A valine in a loop is the most distinctive residue of this site on a YD repeat-containing protein from Pseudomonadota: three side chains of the starting nanobody (VHH) gather around it. Every structure and binding verdict here is computed, not measured, and rests on predicted interfaces.

Target sequence: MSPRFFLSYTGVRLPLQLVEELPEATLRNRNTWFRAEYDAQGALIRVEKIVYGEVEMTHRYTYDSELRLQEAIVTFADEEPQIMRFSEASA

Starting nanobody: QVQLQESGGGLVQAGGSLRLSCAASGSTSGINSTGWYRQAPGKQRELVAVIILRETNYADSVKGRFTISRDNAKNTVYLQMDSLRPEDTAVYYCNARNLASPDAEYWGQGTQVTVSS

Here is the predicted structure of the unmutated complex.
């Protein structure tokens, strides 16, 4: 899927709830935006926060067979990834 | 379990500043989201600012005026409130949670902020 771009996110949970979609042509006028990638089922699998042209943070999301969030890997530039494993409802 | 204690509230004139503090104690190792909510009389509690895995986000009504920050060494989260307005008057609550665990959410008792015109 082609990447989509957003100004920000809202809420207090993962996956990030990206809001205010931006046309790619307008990104050059901004110092901060989010780049989002989706799988074929439309689930958000990767988010990058771009600050002054550099990736400052990446989220990678993995889902179980029922499309519930299973794992988030959060990487800040030059730091070790932080891995978060979500409690399964059936577990 | 986690205990949260807010401080720094009080009475301030419009245009003034306050800094709220939220000290966390107890079993804090799994906490990865911290933030501030507020509730004015007769209104629903609303998000003011949050740090989720070192990402900050703000309610539109406070963007540019409020700043959330964290001091990991002191296990303390701050809310710097500048250019205060009477509509910022509310009880401010600290919140902490482990995003991967539905039972791991904690609240402070709240601190009153009153902004006079």
């Amino acid at each position: 899927m082609s990447p989509r771009f957003f100004l920000s996110y809202t809420g207090v949970r993962l996956p990030l709830q990206l809001v205010e979609e931006l046309p790619e042509a307008t990104l050059r006028n901004r110092n901060t935006w989010f780049r989002a990638e989706y799988d074929a089922q439309g689930a958000l699998i990767r988010v990058e926060k771009i600050v002054y042209g550099e990736v400052e943070m990446t989220h990678r999301y993995t889902y179980d067979s029922e499309l519930r969030l299973q794992e988030a890997i959060v990487t800040f530039a030059d730091e070790e990834p932080q891995i978060m494993r979500f409690s399964e409802a059936s577990a | 379990q986690v205990q949260l204690q807010e401080s720094g509230g009080g009475l301030v004139q419009a245009g003034g500043s306050l800094r709220l503090s939220c000290a966390a104690s107890g079993s804090t190792s799994g906490i990865n989201s911290t933030g501030w909510y507020r509730q004015a009389p007769g209104k629903q509690r609303e998000l003011v600012a949050v740090i989720i895995l070192r990402e900050t986000n703000y309610a539109d009504s406070v963007k540019g005026r409020f700043t959330i920050s964290r001091d990991n060494a002191k296990n303390t989260v701050y809310l710097q409130m500048d250019s205060l307005r009477p509509e910022d008057t509310a009880v401010y609550y600290c919140n902490a949670r482990n995003l991967a665990s539905p039972d791991a959410e904690y609240w402070g008792q709240g601190t009153q902020v009153t902004v006079s015109s």

Residues are numbered sequentially along each chain, not by an antibody scheme. Each round alters the running best, initially the starting design, and is compared with it.

## Round 1: Asn98 to Asp

Changing Asn98 to Asp in the binder's CDR3 has essentially no predicted effect. Neither side chain keeps steady contact with the target, so the new negative charge probably has nothing there to attract or repel. The change is not kept.

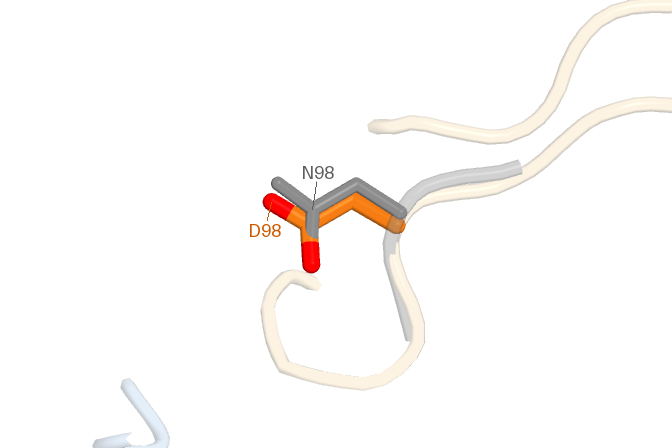
Asn98 to Asp, with no target residue close enough to draw; in the close-ups, old side chains are gray, new ones orange and target residues blue. Each close-up shows one of several predicted models, with close polar atoms joined by dashes; the discussion ignores those that don't recur across predictions.

## Round 2: Glu55 to Tyr, Thr56 to Trp

With Glu55 changed to Tyr and Thr56 to Trp in CDR2, the design scores below the running best. Glu55 lies against the target's Tyr9, Lys49 and Met57 and forms a salt bridge with the lysine, while Thr56 only grazes Tyr9. The variant cannot be placed reliably on the target. Lost charge pairing or added bulk could be responsible, and both changes are dropped.

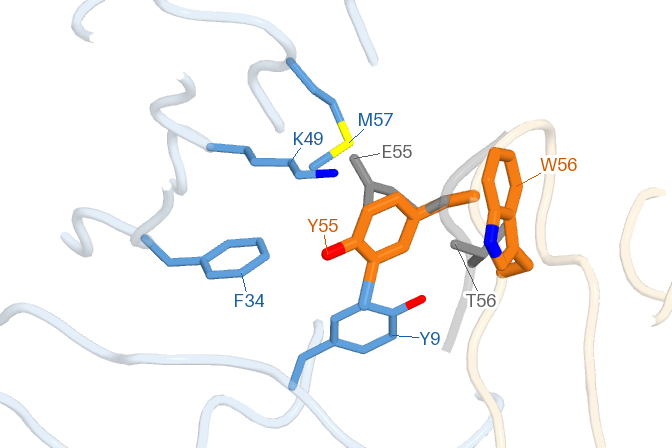
Glu55 to Tyr and Thr56 to Trp, with target Tyr9, Phe34, Lys49 and Met57.

## Round 3: Glu55 to Gln

Glu55 to Gln, on its own, makes the nanobody less likely to bind, by the model. Glutamine has nearly the shape of glutamate but cannot form the salt bridge with target Lys49, and no dependable binding arrangement emerges. This suggests that the charge itself matters, and Glu55 stays.

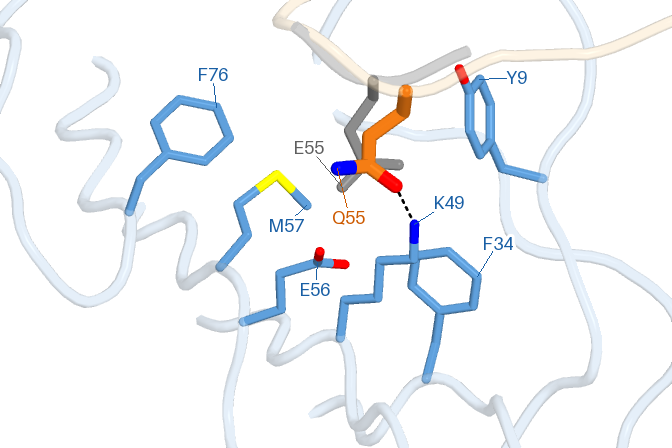
Glu55 to Gln, with target residues including Tyr9, Lys49, Met57 and Phe76.

## Round 4: Ala100 to Trp

The predicted effect of Ala100 to Trp, in CDR3, is negative. The alanine rests on target Phe86, and its backbone hydrogen-bonds to Ser87. With tryptophan, the binder's placement becomes uncertain. A large ring may not fit where the two backbones approach so closely, and the change is discarded.

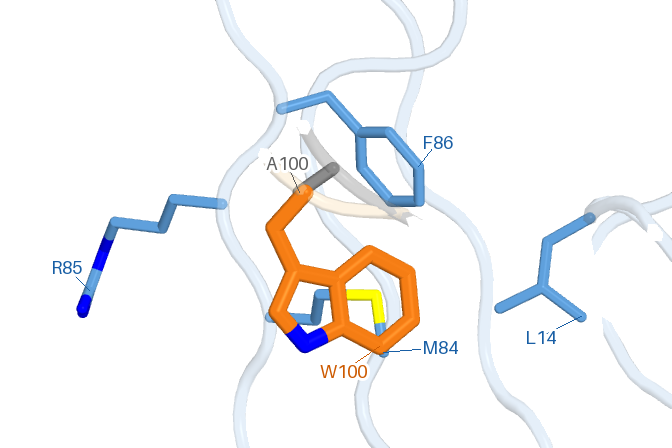
Ala100 to Trp, laid onto the earlier design's pose, with target Leu14, Met84, Arg85 and Phe86.

## Round 5: Leu99 to Ile

Leu99 to Ile, also in CDR3, scores about level with the running best. Leucine touches target Leu14, and isoleucine reaches both Leu14 and Met84. Elsewhere, binder Arg97 gains a hydrogen bond to the backbone of target Val12, while binder Glu55 comes near the like-charged Glu56 of the target. Either of these equally sized hydrophobic side chains seems to suit the patch. Leucine is retained.

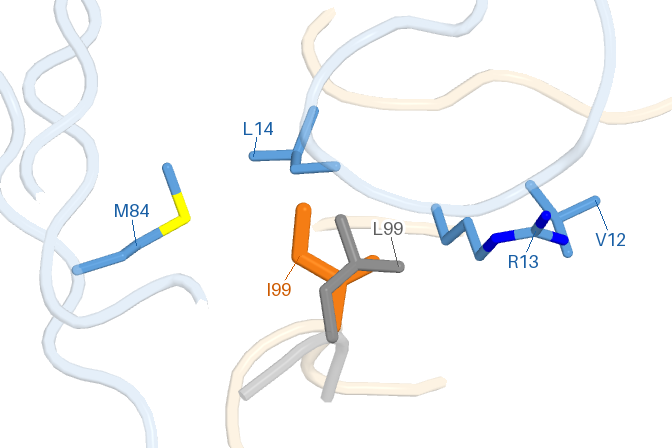
Leu99 to Ile, with target Val12, Arg13, Leu14 and Met84.

## Round 6: Ala100 to Ile

Changing Ala100 to Ile is expected to give a weaker binder. The alanine's contacts with target Phe86 and Ser87 give way to a complex that cannot be modelled with confidence. Like tryptophan, branched isoleucine may crowd the meeting of the backbones, so it is not adopted.

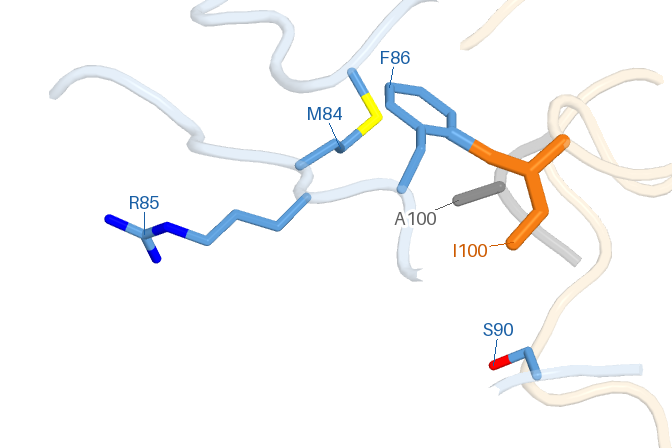
Ala100 to Ile, with target Met84, Arg85, Phe86 and Ser90.

## Round 7: Arg54 to Tyr

Arg54 to Tyr, in CDR2, scores below the running best. Arginine lies along target Phe76 and pairs its charged tip with Glu79. Tyrosine could plausibly supply the packing but not the charge, and the variant finds no convincing position on the target. Arg54 remains.

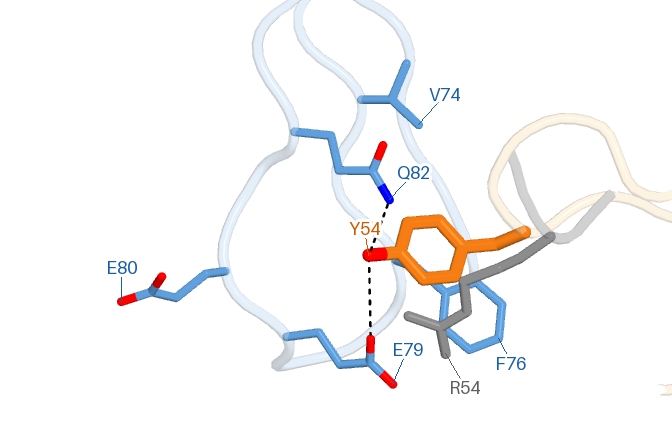
Arg54 to Tyr, with target residues including Val74, Phe76 and Glu79.

## Round 8: Ala100 to Pro, Pro102 to Arg

Together, Ala100 to Pro and Pro102 to Arg have a positive predicted effect. Pro100 sits against target Met84 instead of Phe86 and keeps the backbone-to-backbone hydrogen bond with Ser87. Pro102 has no lasting contact, whereas Arg102 forms a salt bridge with target Glu88 and hydrogen-bonds to the backbones of Leu69 and Ser87, despite lying near the positive Arg68.

Elsewhere, binder Ser33 gains a hydrogen bond to the backbone of target Val12, binder Leu47 moves from Val12 to Thr10, and binder Asp60 nears the like-charged target Glu20. The compact proline may stiffen CDR3 while the arginine adds polar contacts, but neither can be credited alone. This design becomes the running best.

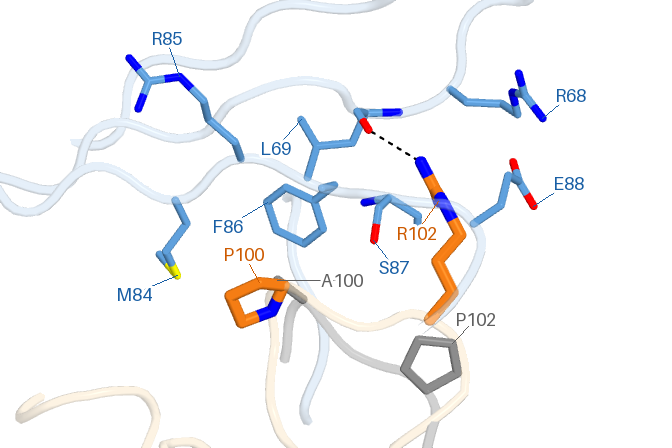
Ala100 to Pro and Pro102 to Arg, with target residues including Arg68, Leu69, Met84, Ser87 and Glu88.

## Round 9: Glu55 to Leu

After Glu55 is changed to Leu, the design is far less likely to bind, by the model. In the running best, the glutamate touches target Tyr9, Met57 and Phe76 and pairs with Lys49, although target Glu56 is close. Leucine might seem suited to the hydrophobic neighbours, yet it yields no trustworthy pose. All three replacements so far remove the negative charge, which points to the Lys49 salt bridge. Glutamate is kept.

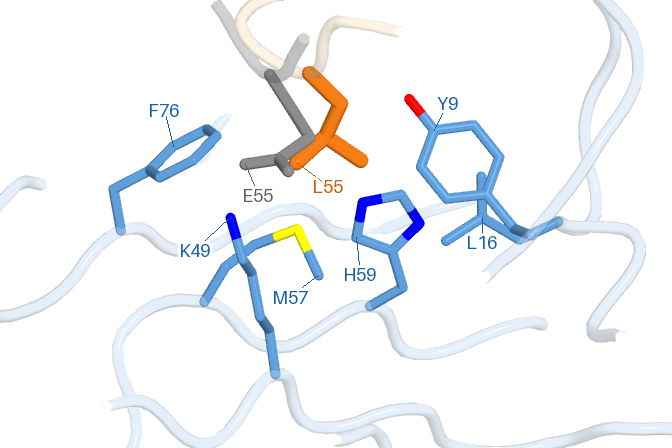
Glu55 to Leu, with target residues including Tyr9, Lys49, Met57 and Phe76.

## Round 10: Arg97 to Leu

Arg97 to Leu, in CDR3, is expected to make a much stronger binder. The arginine presses against target Val12 and Arg13, bringing two positive charges together. Leucine touches the same two residues without a charge. The gain probably comes from relieving that repulsion while still covering the valine and the nonpolar stem of Arg13. The change is carried forward in a new running best.

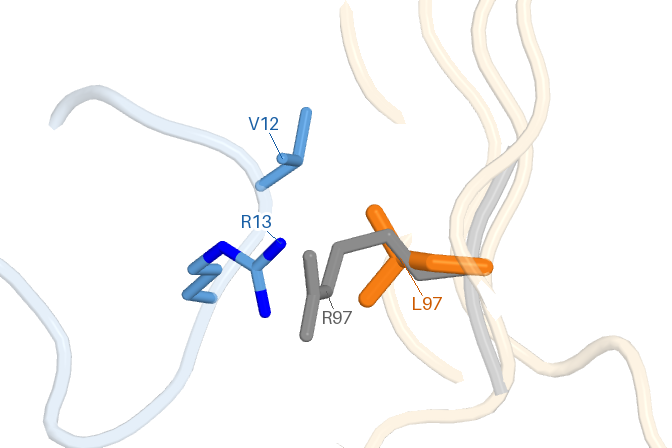
Arg97 to Leu, with target Val12 and Arg13.

## Round 11: Leu97 to Gln, Pro100 to Val

The combination of Leu97 to Gln and Pro100 to Val scores far below the running best. The binder adopts a different pose. Gln97 leaves target Val12 and Arg13 to hydrogen-bond with Gln82. Val100 leaves Met84 for target Tyr9, Leu16, Phe34 and Met57, with a backbone hydrogen bond to Lys49. A polar residue at 97 or a branched one at 100 could each upset the earlier fit, and neither is kept.

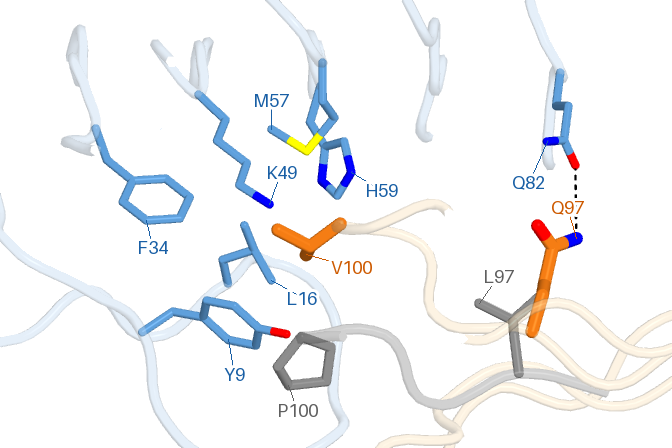
Leu97 to Gln and Pro100 to Val, with the old binder laid onto the new pose and target residues including Tyr9, Phe34, Lys49, Met57 and Gln82.

## Round 12: Ser33 to Ile, Arg54 to Lys

Ser33 to Ile in CDR1, paired with Arg54 to Lys, has a negative predicted effect. Lysine preserves both the contact with target Phe76 and the salt bridge with Glu79. Isoleucine loses the serine's hydrogen bond to the Val12 backbone and makes no stable contact instead. Binder Leu47, Ile52 and Leu99 lose touch with target Thr10, Val12 and Arg13, respectively, while binder Leu53 gains Gln82. The pattern casts suspicion on position 33 without proving it, and both changes are set aside.

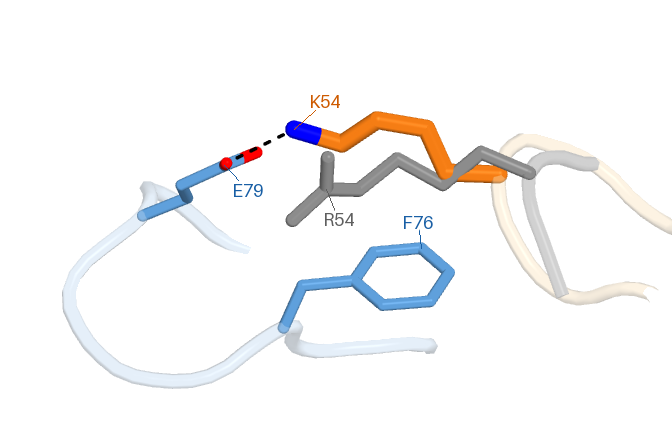
Arg54 to Lys, with target Phe76 and Glu79.

## Round 13: Asn57 to Leu, Leu99 to Pro

With Asn57 changed to Leu in CDR2 and Leu99 to Pro, a much weaker binder is expected. Asn57 hydrogen-bonds to target Ser8 and the backbone of Tyr9, and rests against that tyrosine. Leu99 by now spans target Arg13, Leu14, Met84 and Phe86. The variant has no reliable pose. A leucine side chain cannot form those hydrogen bonds, and proline is short and constrains the loop, so either could be at fault. Neither is retained.

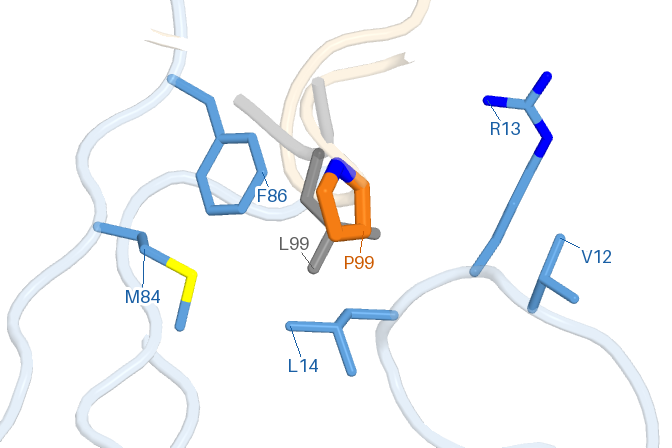
Leu99 to Pro, with target Val12, Arg13, Leu14, Met84 and Phe86.

## Round 14: Arg54 to Tyr

Tried on the current running best, Arg54 to Tyr has a strongly negative predicted effect. This time tyrosine is seen against target Phe76, but the Glu79 salt bridge is gone. Binder Glu55 also loses a hydrogen bond to target Tyr9, and Leu99 loses contact with Arg13. Binder Ser33 and Asn95 gain packing with target Val12, and Arg102 pairs with target Asp64, apparently without compensating. As in round 7, an aromatic ring seems no substitute for the positive charge, and arginine stays.

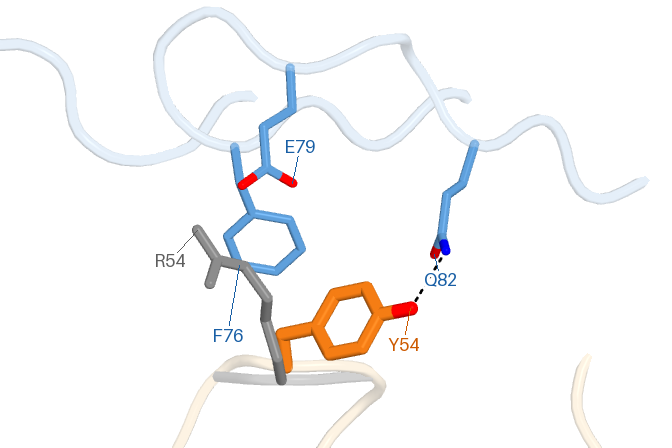
Arg54 to Tyr, with target Phe76, Glu79 and Gln82.

## Round 15: Ile52 to Val

Shortening Ile52 to Val in CDR2 leaves the design far less likely to bind, by the model. Isoleucine touches target Val12, and valine touches Tyr9 and Leu14 as well. Binder Ser33 and Asn95 gain packing with Val12, but binder Tyr37, Leu47 and Leu53 lose target Val12, Gly11 and Phe76, respectively. The smaller side chain may let the surfaces settle differently, though the contacts do not explain so large a drop. Ile52 is kept.

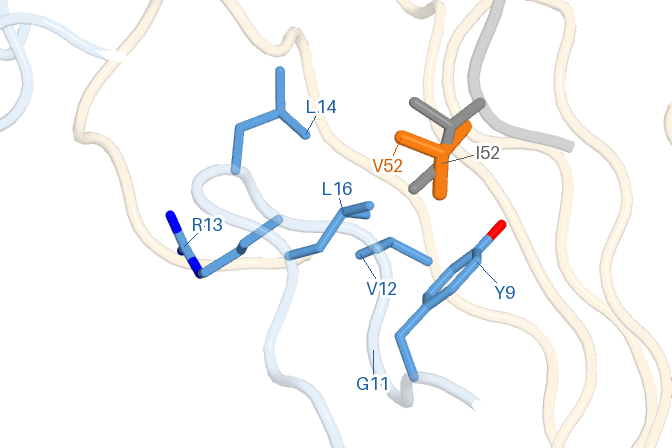
Ile52 to Val, with target residues including Tyr9, Gly11, Val12 and Leu14.

## Round 16: Ser33 to Phe, Asp103 to His

A design carrying Ser33 to Phe and, in CDR3, Asp103 to His scores far below the running best. Phe33 trades the hydrogen bond to the target's Val12 backbone for packing against Leu14 and Met84. Asp103 only brushes target Ser90, whereas His103 touches and hydrogen-bonds to Glu88. Binder Val50 gains target Tyr9 and Gly11, and the backbone of Arg102 bonds to Arg13, but binder Tyr37, Leu47 and Leu99 lose Val12, Gly11 and Arg13, respectively. Bulk at 33 may again disturb the fit around this target loop, although the histidine could contribute. Both changes are dropped.

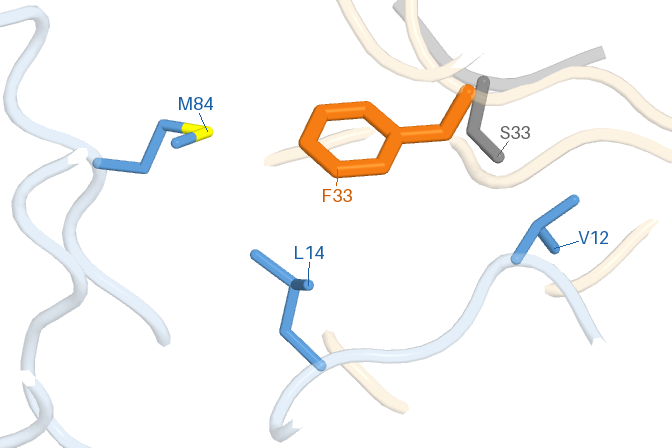
Ser33 to Phe, with target Val12, Leu14 and Met84.

## Round 17: Leu99 to Val

Leu99 to Val is expected to produce a much weaker binder. Valine still meets target Leu14, Met84 and Phe86 but no longer reaches Arg13. Since isoleucine is tolerated in round 5, albeit in an earlier design, lost length is a likelier cause than branching near the backbone. Leucine stays.

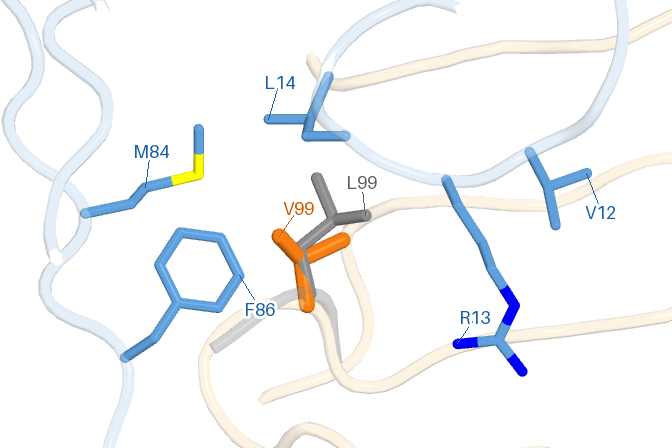
Leu99 to Val, with target Val12, Arg13, Leu14, Met84 and Phe86.

## The best design

The best design overall comes from round 10 and carries Arg97 to Leu, Ala100 to Pro and Pro102 to Arg. It scores far above the start, and its interface is predicted with confidence.

Final sequence: QVQLQESGGGLVQAGGSLRLSCAASGSTSGINSTGWYRQAPGKQRELVAVIILRETNYADSVKGRFTISRDNAKNTVYLQMDSLRPEDTAVYYCNALNLPSRDAEYWGQGTQVTVSS

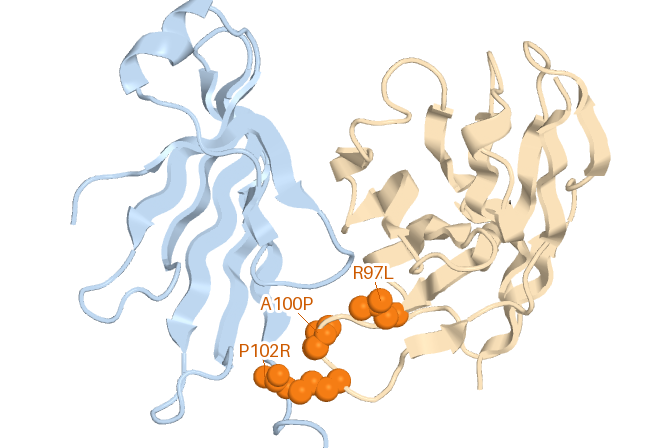
The whole final complex, with the target pale blue, the binder pale orange and the side chains that differ from the start as orange spheres.

## What this target wants

The predictions favor hydrophobic cover around target Val12, supplied by binder Tyr37, Leu47, Val50, Ile52 and Leu97, with a small Ser33 bonding to the valine's backbone. Beside target Arg13, they prefer leucine to arginine at 97, and binder Glu105 offers that target residue an opposite charge.

In CDR2, they favor a negative side chain at 55 for target Lys49 and a positive one at 54 for Glu79. Binder Leu53 covers target Val74, Phe76 and Met84, and Asn57 provides hydrogen bonds to Ser8 and Tyr9. In CDR3, they favor a leucine-sized hydrophobic residue at 99, against target Leu14, Met84 and Phe86, and a compact alanine or proline at 100. Proline improves the prediction in company with Arg102, whose round 8 contacts are not evident in the final interface.

The predictions disfavor removing the charge at 54 or 55, shortening 52 or 99 to valine, and placing large or branched side chains at 100. Bulk at 33 and leucine at 57 also fare poorly, though only alongside other changes.